# Shaping a nanobody against a DNA ligase domain protein

Our target is an ATP-dependent DNA ligase family profile domain-containing protein.

Target sequence: MARKPTARSEFVMFDVVYEDGSQRSNRKVDADLLGGLDGDEPARAAIMEQDRAISEKSGLPPLNIKTIKRSGK

Starting nanobody, numbered sequentially: QVQLQESGGGLVQAGGSLRLSCAASGSIAGIYLLGWYRQAPGKEREFVAAIINESSTKYRDSVKGRFTISRDNAKNTVYLQMNSLKPEDTAVYYCAAFLLRDGEVYDYWGQGTQVTVSS

This is the structural model for those sequences.
Amino acid sequence: MARKPTARSEFVMFDVVYEDGSQRSNRKVDADLLGGLDGDEPARAAIMEQDRAISEKSGLPPLNIKTIKRSGK
Amino acid sequence: QVQLQESGGGLVQAGGSLRLSCAASGSIAGIYLLGWYRQAPGKEREFVAAIINESSTKYRDSVKGRFTISRDNAKNTVYLQMNSLKPEDTAVYYCAAFLLRDGEVYDYWGQGTQVTVSS
Repeated sequence: MARKPTARSEFVMFDVVYEDGSQRSNRKVDADLLGGLDGDEPARAAIMEQDRAISEKSGLPPLNIKTIKRSGK
Repeated sequence: QVQLQESGGGLVQAGGSLRLSCAASGSIAGIYLLGWYRQAPGKEREFVAAIINESSTKYRDSVKGRFTISRDNAKNTVYLQMNSLKPEDTAVYYCAAFLLRDGEVYDYWGQGTQVTVSS
């Protein structure tokens, strides 16, 4: 995947299913994190970090991610 | 920017019920976490109930089975139905919304509504 040299961000969207059965669609992950030998594993970590940030503000533990997949696949 | 306004508080006898409402200035669809918190005088603010990801509900253990959080997306409103109220439920109740924007968390809070439970 080619990237422009500018500072603009490109995103890949992911759908998430949590262990409790709840879901979230179209979670944005910076495209620069993807495309290596680890495939989409960096997307899981990025989404977990976003969820951790909400946990700090809300005081609630983050929900456990069950699966992720690219939106539209 | 989300503005939140609580209503429905008041004085009620122990064992009674109240329904709190939280009206939002815009759509609540897509907000990551909508919640109720409370704070009694001289105490830290504490979690009461939340809806996460539109459907996952969480409750403080001491209110589980007595309080129910719900939402009406058409009215952009979150509710807290409080049954079997106890004097220890006396507090100012706050509505809160937590959302993500470009990897950053933003939180918005209402001004609060007083709930007083007399014995």

Every structure and outcome here is a prediction, with no experiment behind it.

## G30Y and S56K

We begin with G30Y and S56K, and the predicted effect is negative. Binder position 30 bonds to target R24 through the backbone, and tyrosine preserves that. The likelier problem is in CDR2, where S56 hydrogen-bonds to target D20 and lysine only grazes it, despite the favorable charge.

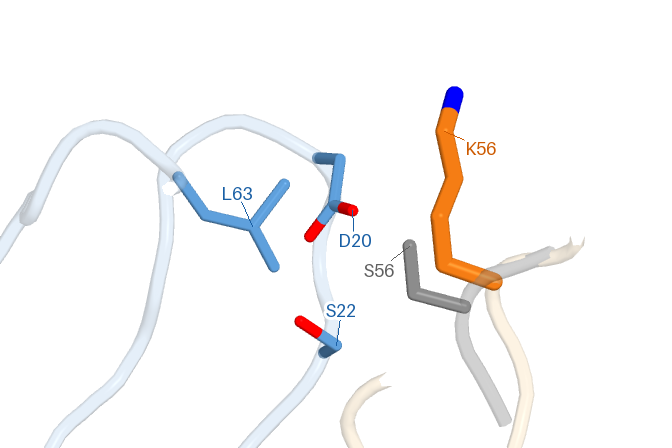
S56K near target D20, S22 and L63, with the old side chain gray, the new one orange and the target blue. Only one of the repeated predictions is pictured each time, with dashes for its possible hydrogen bonds; a bond that most other predictions lack is treated as absent in the text.

## S56Y

Next, S56Y alone also has a negative predicted effect. Tyrosine rests against target D20 and L63 but gives up the hydrogen bond, and binder I31 loses its backbone bond to target R24. Extra packing seems a poor exchange.

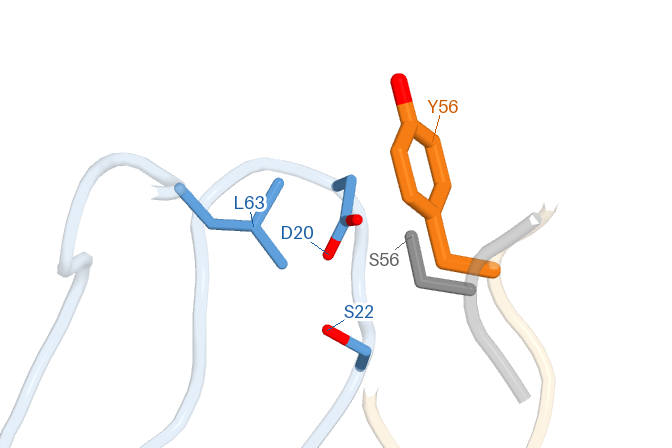
S56Y beside target D20, S22 and L63.

## N53M and S56L

Pair N53M with S56L, and the prediction is negative. Methionine still lies against target R24, and leucine finds target L63, but neither greasy side chain can keep the hydrogen bonds to target S22 and D20.

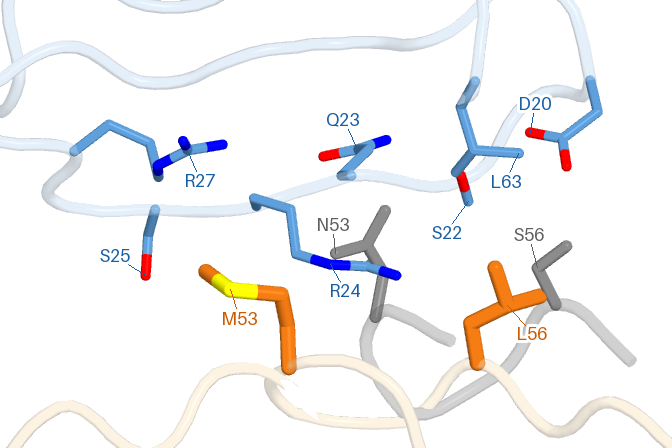
N53M and S56L near target D20, S22, R24 and L63.

## N53M, E54D, K58M and V105Y

This step combines N53M, E54D, K58M and V105Y, with a strongly negative predicted effect. Previously, binder N53 bonded to target S22, E54 paired with target R24, and V105 lay on the target helix. Now the nanobody cannot be placed reliably, so we cannot say what breaks.

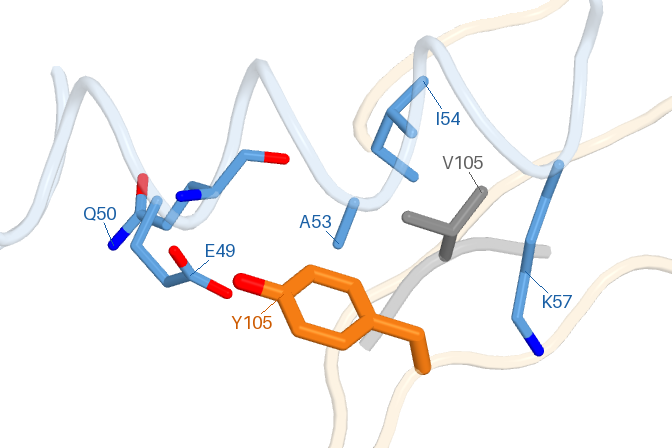
V105Y with target A53, I54 and K57.

## L100D and D107K

For L100D and D107K in CDR3, the predicted effect is sharply negative. Aspartate still touches target Q50 and I54, probably an awkward setting for a charge. Reversing the charge at 107 removes the salt bridge to target K57, and binder Y32 also loses its bond to target D51.

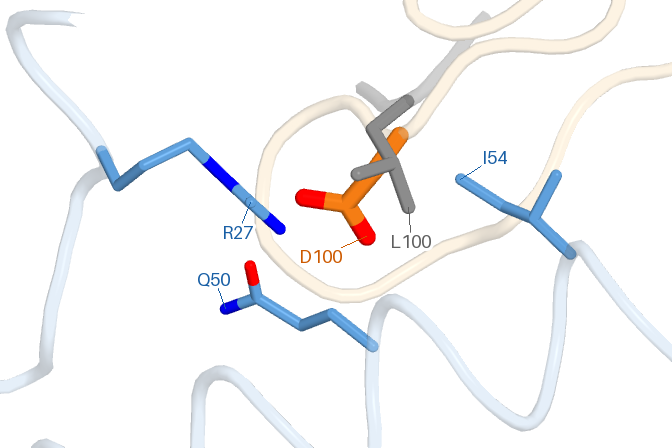
L100D near target R27, Q50 and I54.

## L100I and V105P

Now take L100I and V105P: the predicted effect is positive, and this design replaces the start as the current lead. Isoleucine keeps target Q50 and I54, and proline keeps target A53, I54 and K57. Binder F98 gains packing against target I54, and binder D107 against target K57, although G30 loses its backbone bond. Perhaps the stiffer residues settle CDR3 onto the helix.

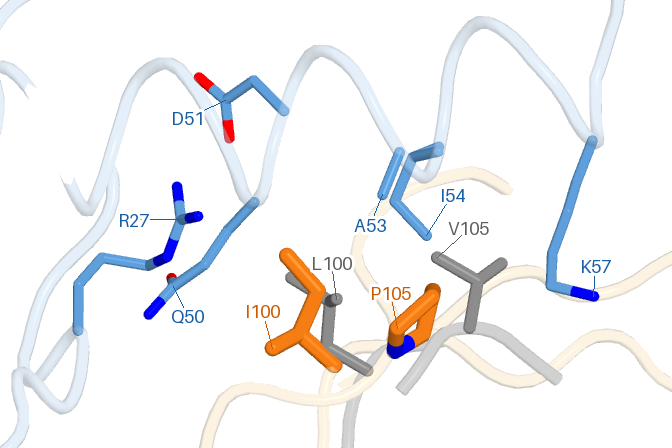
V105P and L100I with target Q50, A53, I54 and K57.

## Y32F, N53L, I100T and D102Y

On that lead, Y32F, N53L, I100T and D102Y give a negative predicted effect. Phenylalanine packs much as tyrosine did. But leucine forfeits hydrogen bonds to target S22 and R24, threonine loses target Q50, and tyrosine at 102 drops a salt bridge to target K28. Any of these could contribute.

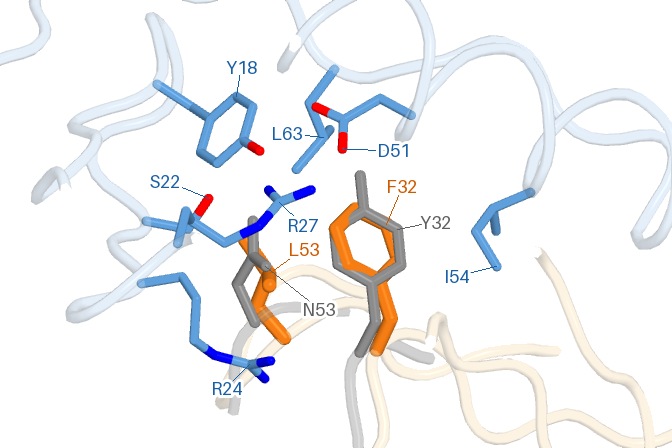
N53L and Y32F near target S22, R24, D51 and I54.

## P105D

The single mutation P105D comes out negative in the prediction. Aspartate keeps proline's helix contacts and even adds a salt bridge to target K57. Elsewhere, binder N53 loses its bond to target R24, and binder D102 leaves target F11. The new charge pair may not repay the cost of stripping water from aspartate.

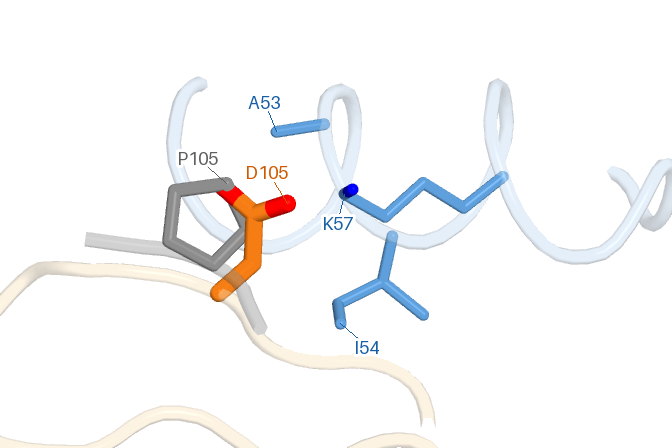
P105D beside target A53, I54 and K57.

## E54Y, F98Y, P105Y and D107W

With E54Y, F98Y, P105Y and D107W, we get a strongly negative predicted effect. No dependable complex emerges. In the current lead, binder F98, P105 and D107 all meet target K57, so crowding and a lost salt bridge are plausible causes.

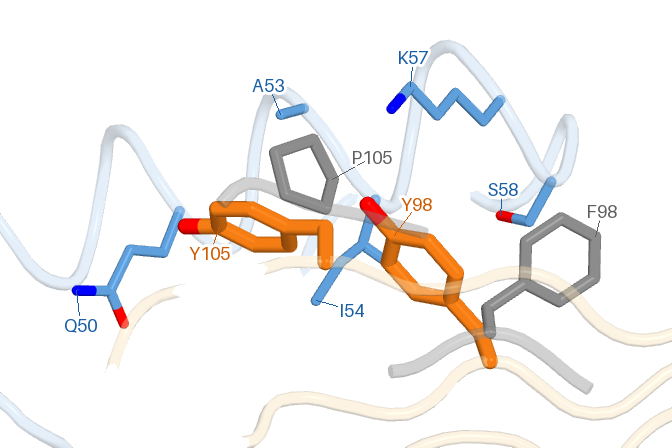
P105Y and F98Y with target I54, K57 and S58.

## S56W

The predicted effect of S56W is heavily negative. Tryptophan touches target D20 without serine's hydrogen bond, and binder I31, I52 and N53 lose contacts with target R24, L63 and Y18, respectively. The large ring appears to disturb its neighbors.

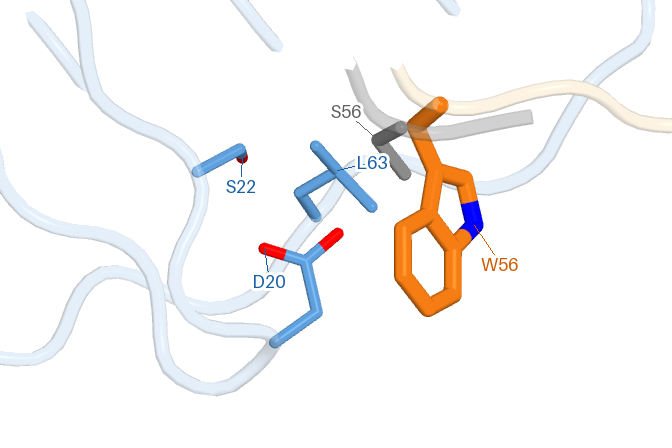
S56W near target D20, S22 and L63.

## A29S, G30W, S56T and I100W

Together, A29S, G30W, S56T and I100W have a positive predicted effect, and all four join the current lead. Binder W100 keeps target Q50 and I54, reaches R27 and D51, and hydrogen-bonds to the Q50 backbone, while binder Y32 lets go of D51. Threonine preserves the bond to target D20, and a backbone bond to target R24 passes from binder position 29 to 30. W100 looks important, but this step does not isolate it.

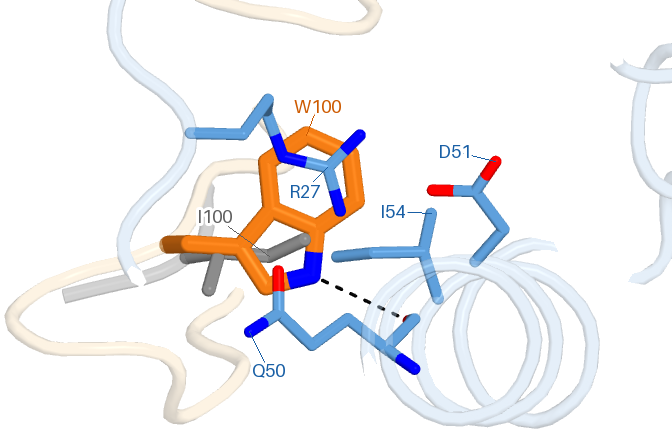
I100W among target R27, Q50, D51 and I54.

## I31W, N53Q, W100Y and D102I

Next come I31W, N53Q, W100Y and D102I, whose predicted effect is strongly negative. Binder position 31 loses its backbone bond to target R24, and glutamine bonds to target Y18 instead of S22 and R24. Tyrosine reaches only target Q50 and A53, while isoleucine abandons target F11 and K28.

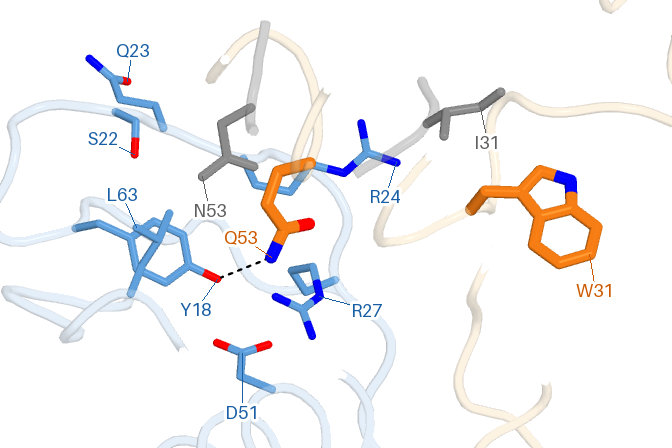
N53Q and I31W near target Y18, S22, R24 and R27.

## W100L and P105V

W100L and P105V restore two starting residues, and the predicted effect is negative. Valine covers the same helix residues as proline. Leucine, however, loses target R27, D51 and the Q50 backbone bond, and binder F98 slips off target I54. That suggests tryptophan's reach matters.

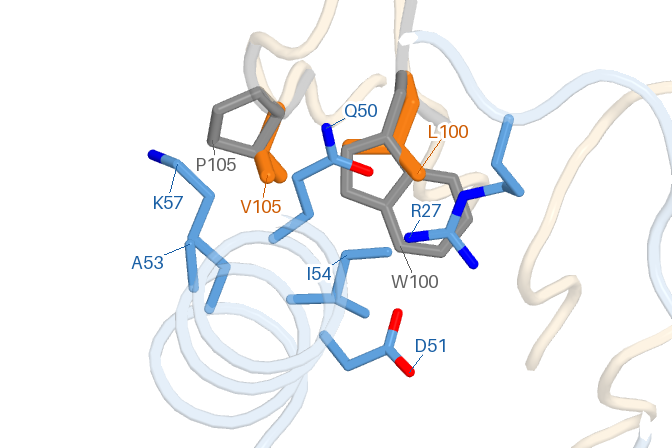
W100L and P105V with target R27, Q50, I54 and K57.

## I31Y, Y32D, D102F and D107A

Introduce I31Y, Y32D, D102F and D107A, and the prediction is sharply negative. Binder Y31 keeps the backbone bond, and D32 gains salt bridges to target R24 and R27. Yet the CDR3 bridges to target K28 and K57 disappear, as do binder N53's hydrogen bonds. The new pairs apparently cannot compensate.

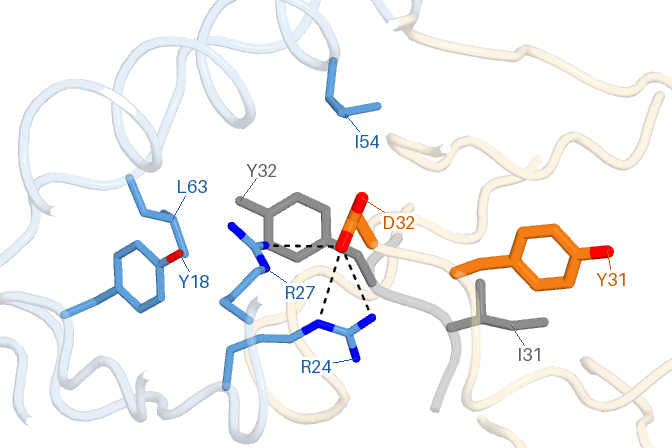
Y32D and I31Y near target R24, R27 and I54.

## S55D

By itself, S55D has a large negative predicted effect. Serine only brushes target S22, and aspartate finds no lasting partner. Binder L33 gains contact with target L60, but binder R71 now sits near target R24. Repulsion between those arginines may contribute, though the direct contacts explain little.

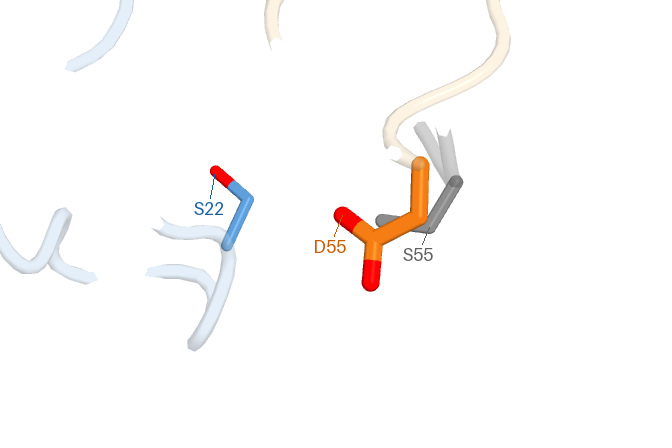
S55D with target S22.

## S29N and Y32T

For S29N with Y32T, the predicted effect is again strongly negative. Asparagine makes no stable contact, while threonine keeps target I54 and bonds to target R24. Meanwhile, binder I31 and N53 lose their bonds to target R24 and S22, respectively. The tyrosine ring may help hold these loops in place.

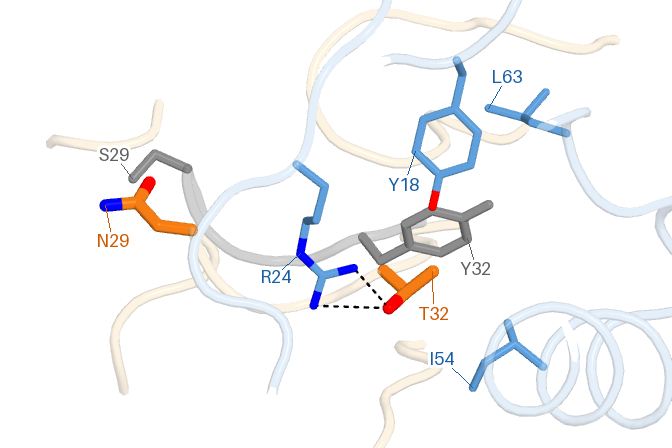
Y32T and S29N near target R24 and I54.

## L99A

L99A gives a positive predicted effect and enters the current lead. Both leucine and alanine merely skim target I54, so the contacts do not explain the gain. A smaller side chain might let CDR3 sit more comfortably.

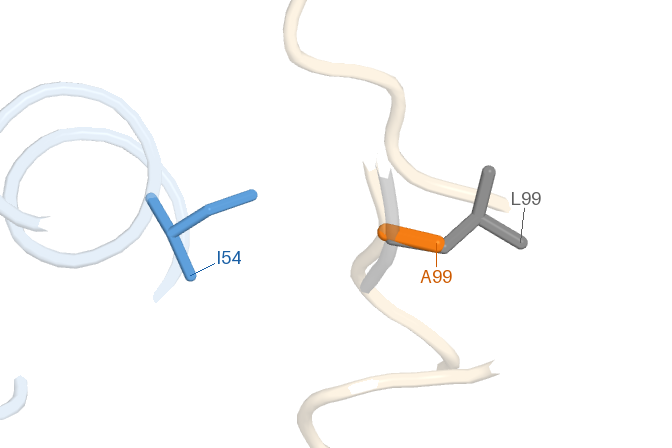
L99A with target I54.

## L34M, E54G, S55V and W100L

This step brings L34M, E54G, S55V and W100L, and its predicted effect is negative. Binder positions 34 and 54 have little or no target contact either way, and valine gains packing against target S22. Leucine again gives up target R27, D51 and the Q50 backbone bond, the likeliest cost.

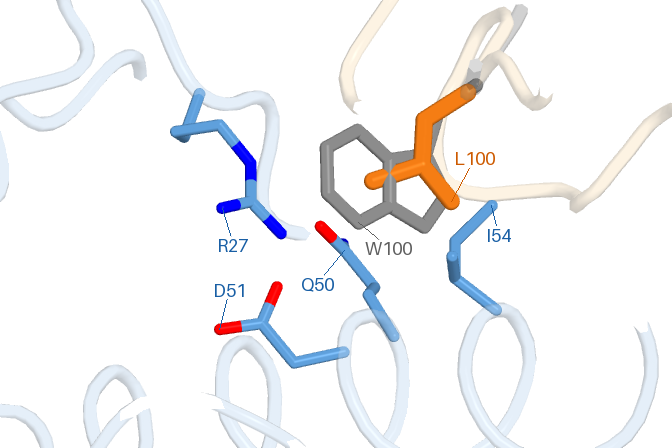
W100L among target R27, Q50, D51 and I54.

## I31V, Y32N, E54R and P105A

A strongly negative predicted effect follows from I31V, Y32N, E54R and P105A. Asparagine and alanine still touch the target helix, but binder positions 31 and 53 lose their hydrogen bonds to target R24. The new arginine finds no partner, and its charge may be unwelcome in that neighborhood.

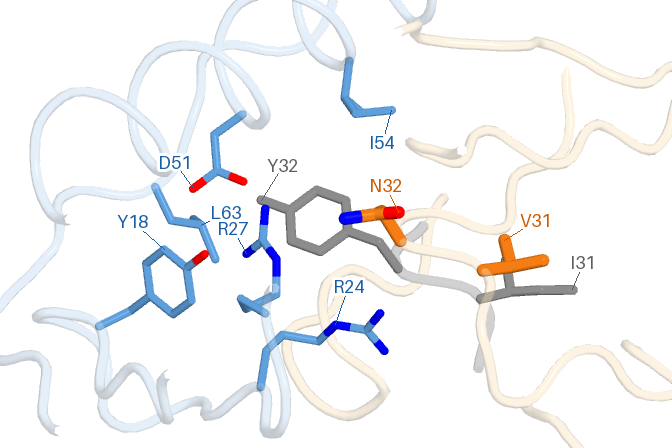
Y32N and I31V near target R24, D51 and I54.

## The resulting design

The best design is the lead made by L99A. Relative to the start, it carries A29S, G30W, S56T, L99A, L100W and V105P, and its confidently modelled interface is predicted to be far better.

Final sequence: QVQLQESGGGLVQAGGSLRLSCAASGSISWIYLLGWYRQAPGKEREFVAAIINESTTKYRDSVKGRFTISRDNAKNTVYLQMNSLKPEDTAVYYCAAFAWRDGEPYDYWGQGTQVTVSS

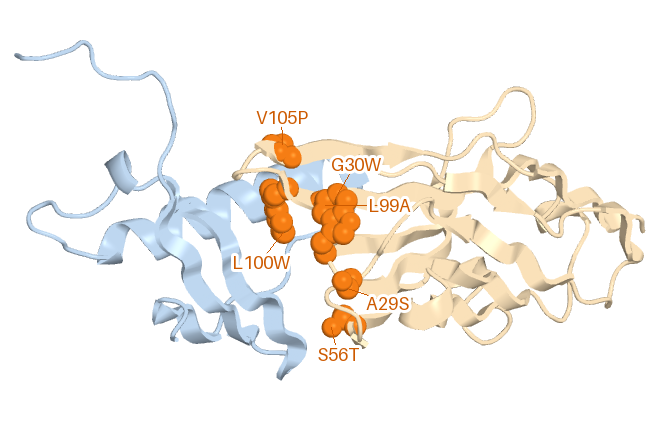
The whole complex, with the target pale blue, the binder pale orange and the mutated side chains as orange spheres.

So what does this target want? Along its helix from Q50 to S58, the predictions favor nonpolar packing from binder F98, a broad tryptophan at 100 and a compact proline at 105, although those last two arrived alongside other mutations. They also favor alanine over leucine at 99, and aspartates at 102 and 107 facing target K28 and K57. In the framework, Y37 bonds to the backbone of target S58, and F47 covers target L60.

Around target D20, S22 and R24, they favor hydrogen bonds: serine or threonine at binder 56, asparagine at 53, and backbone bonds from CDR1, with Y32 retained against target I54.

They argue against bulk at binder 56, aspartate at 55 or 105, small polar replacements for Y32, and new contacts bought at the expense of those established hydrogen bonds and salt bridges.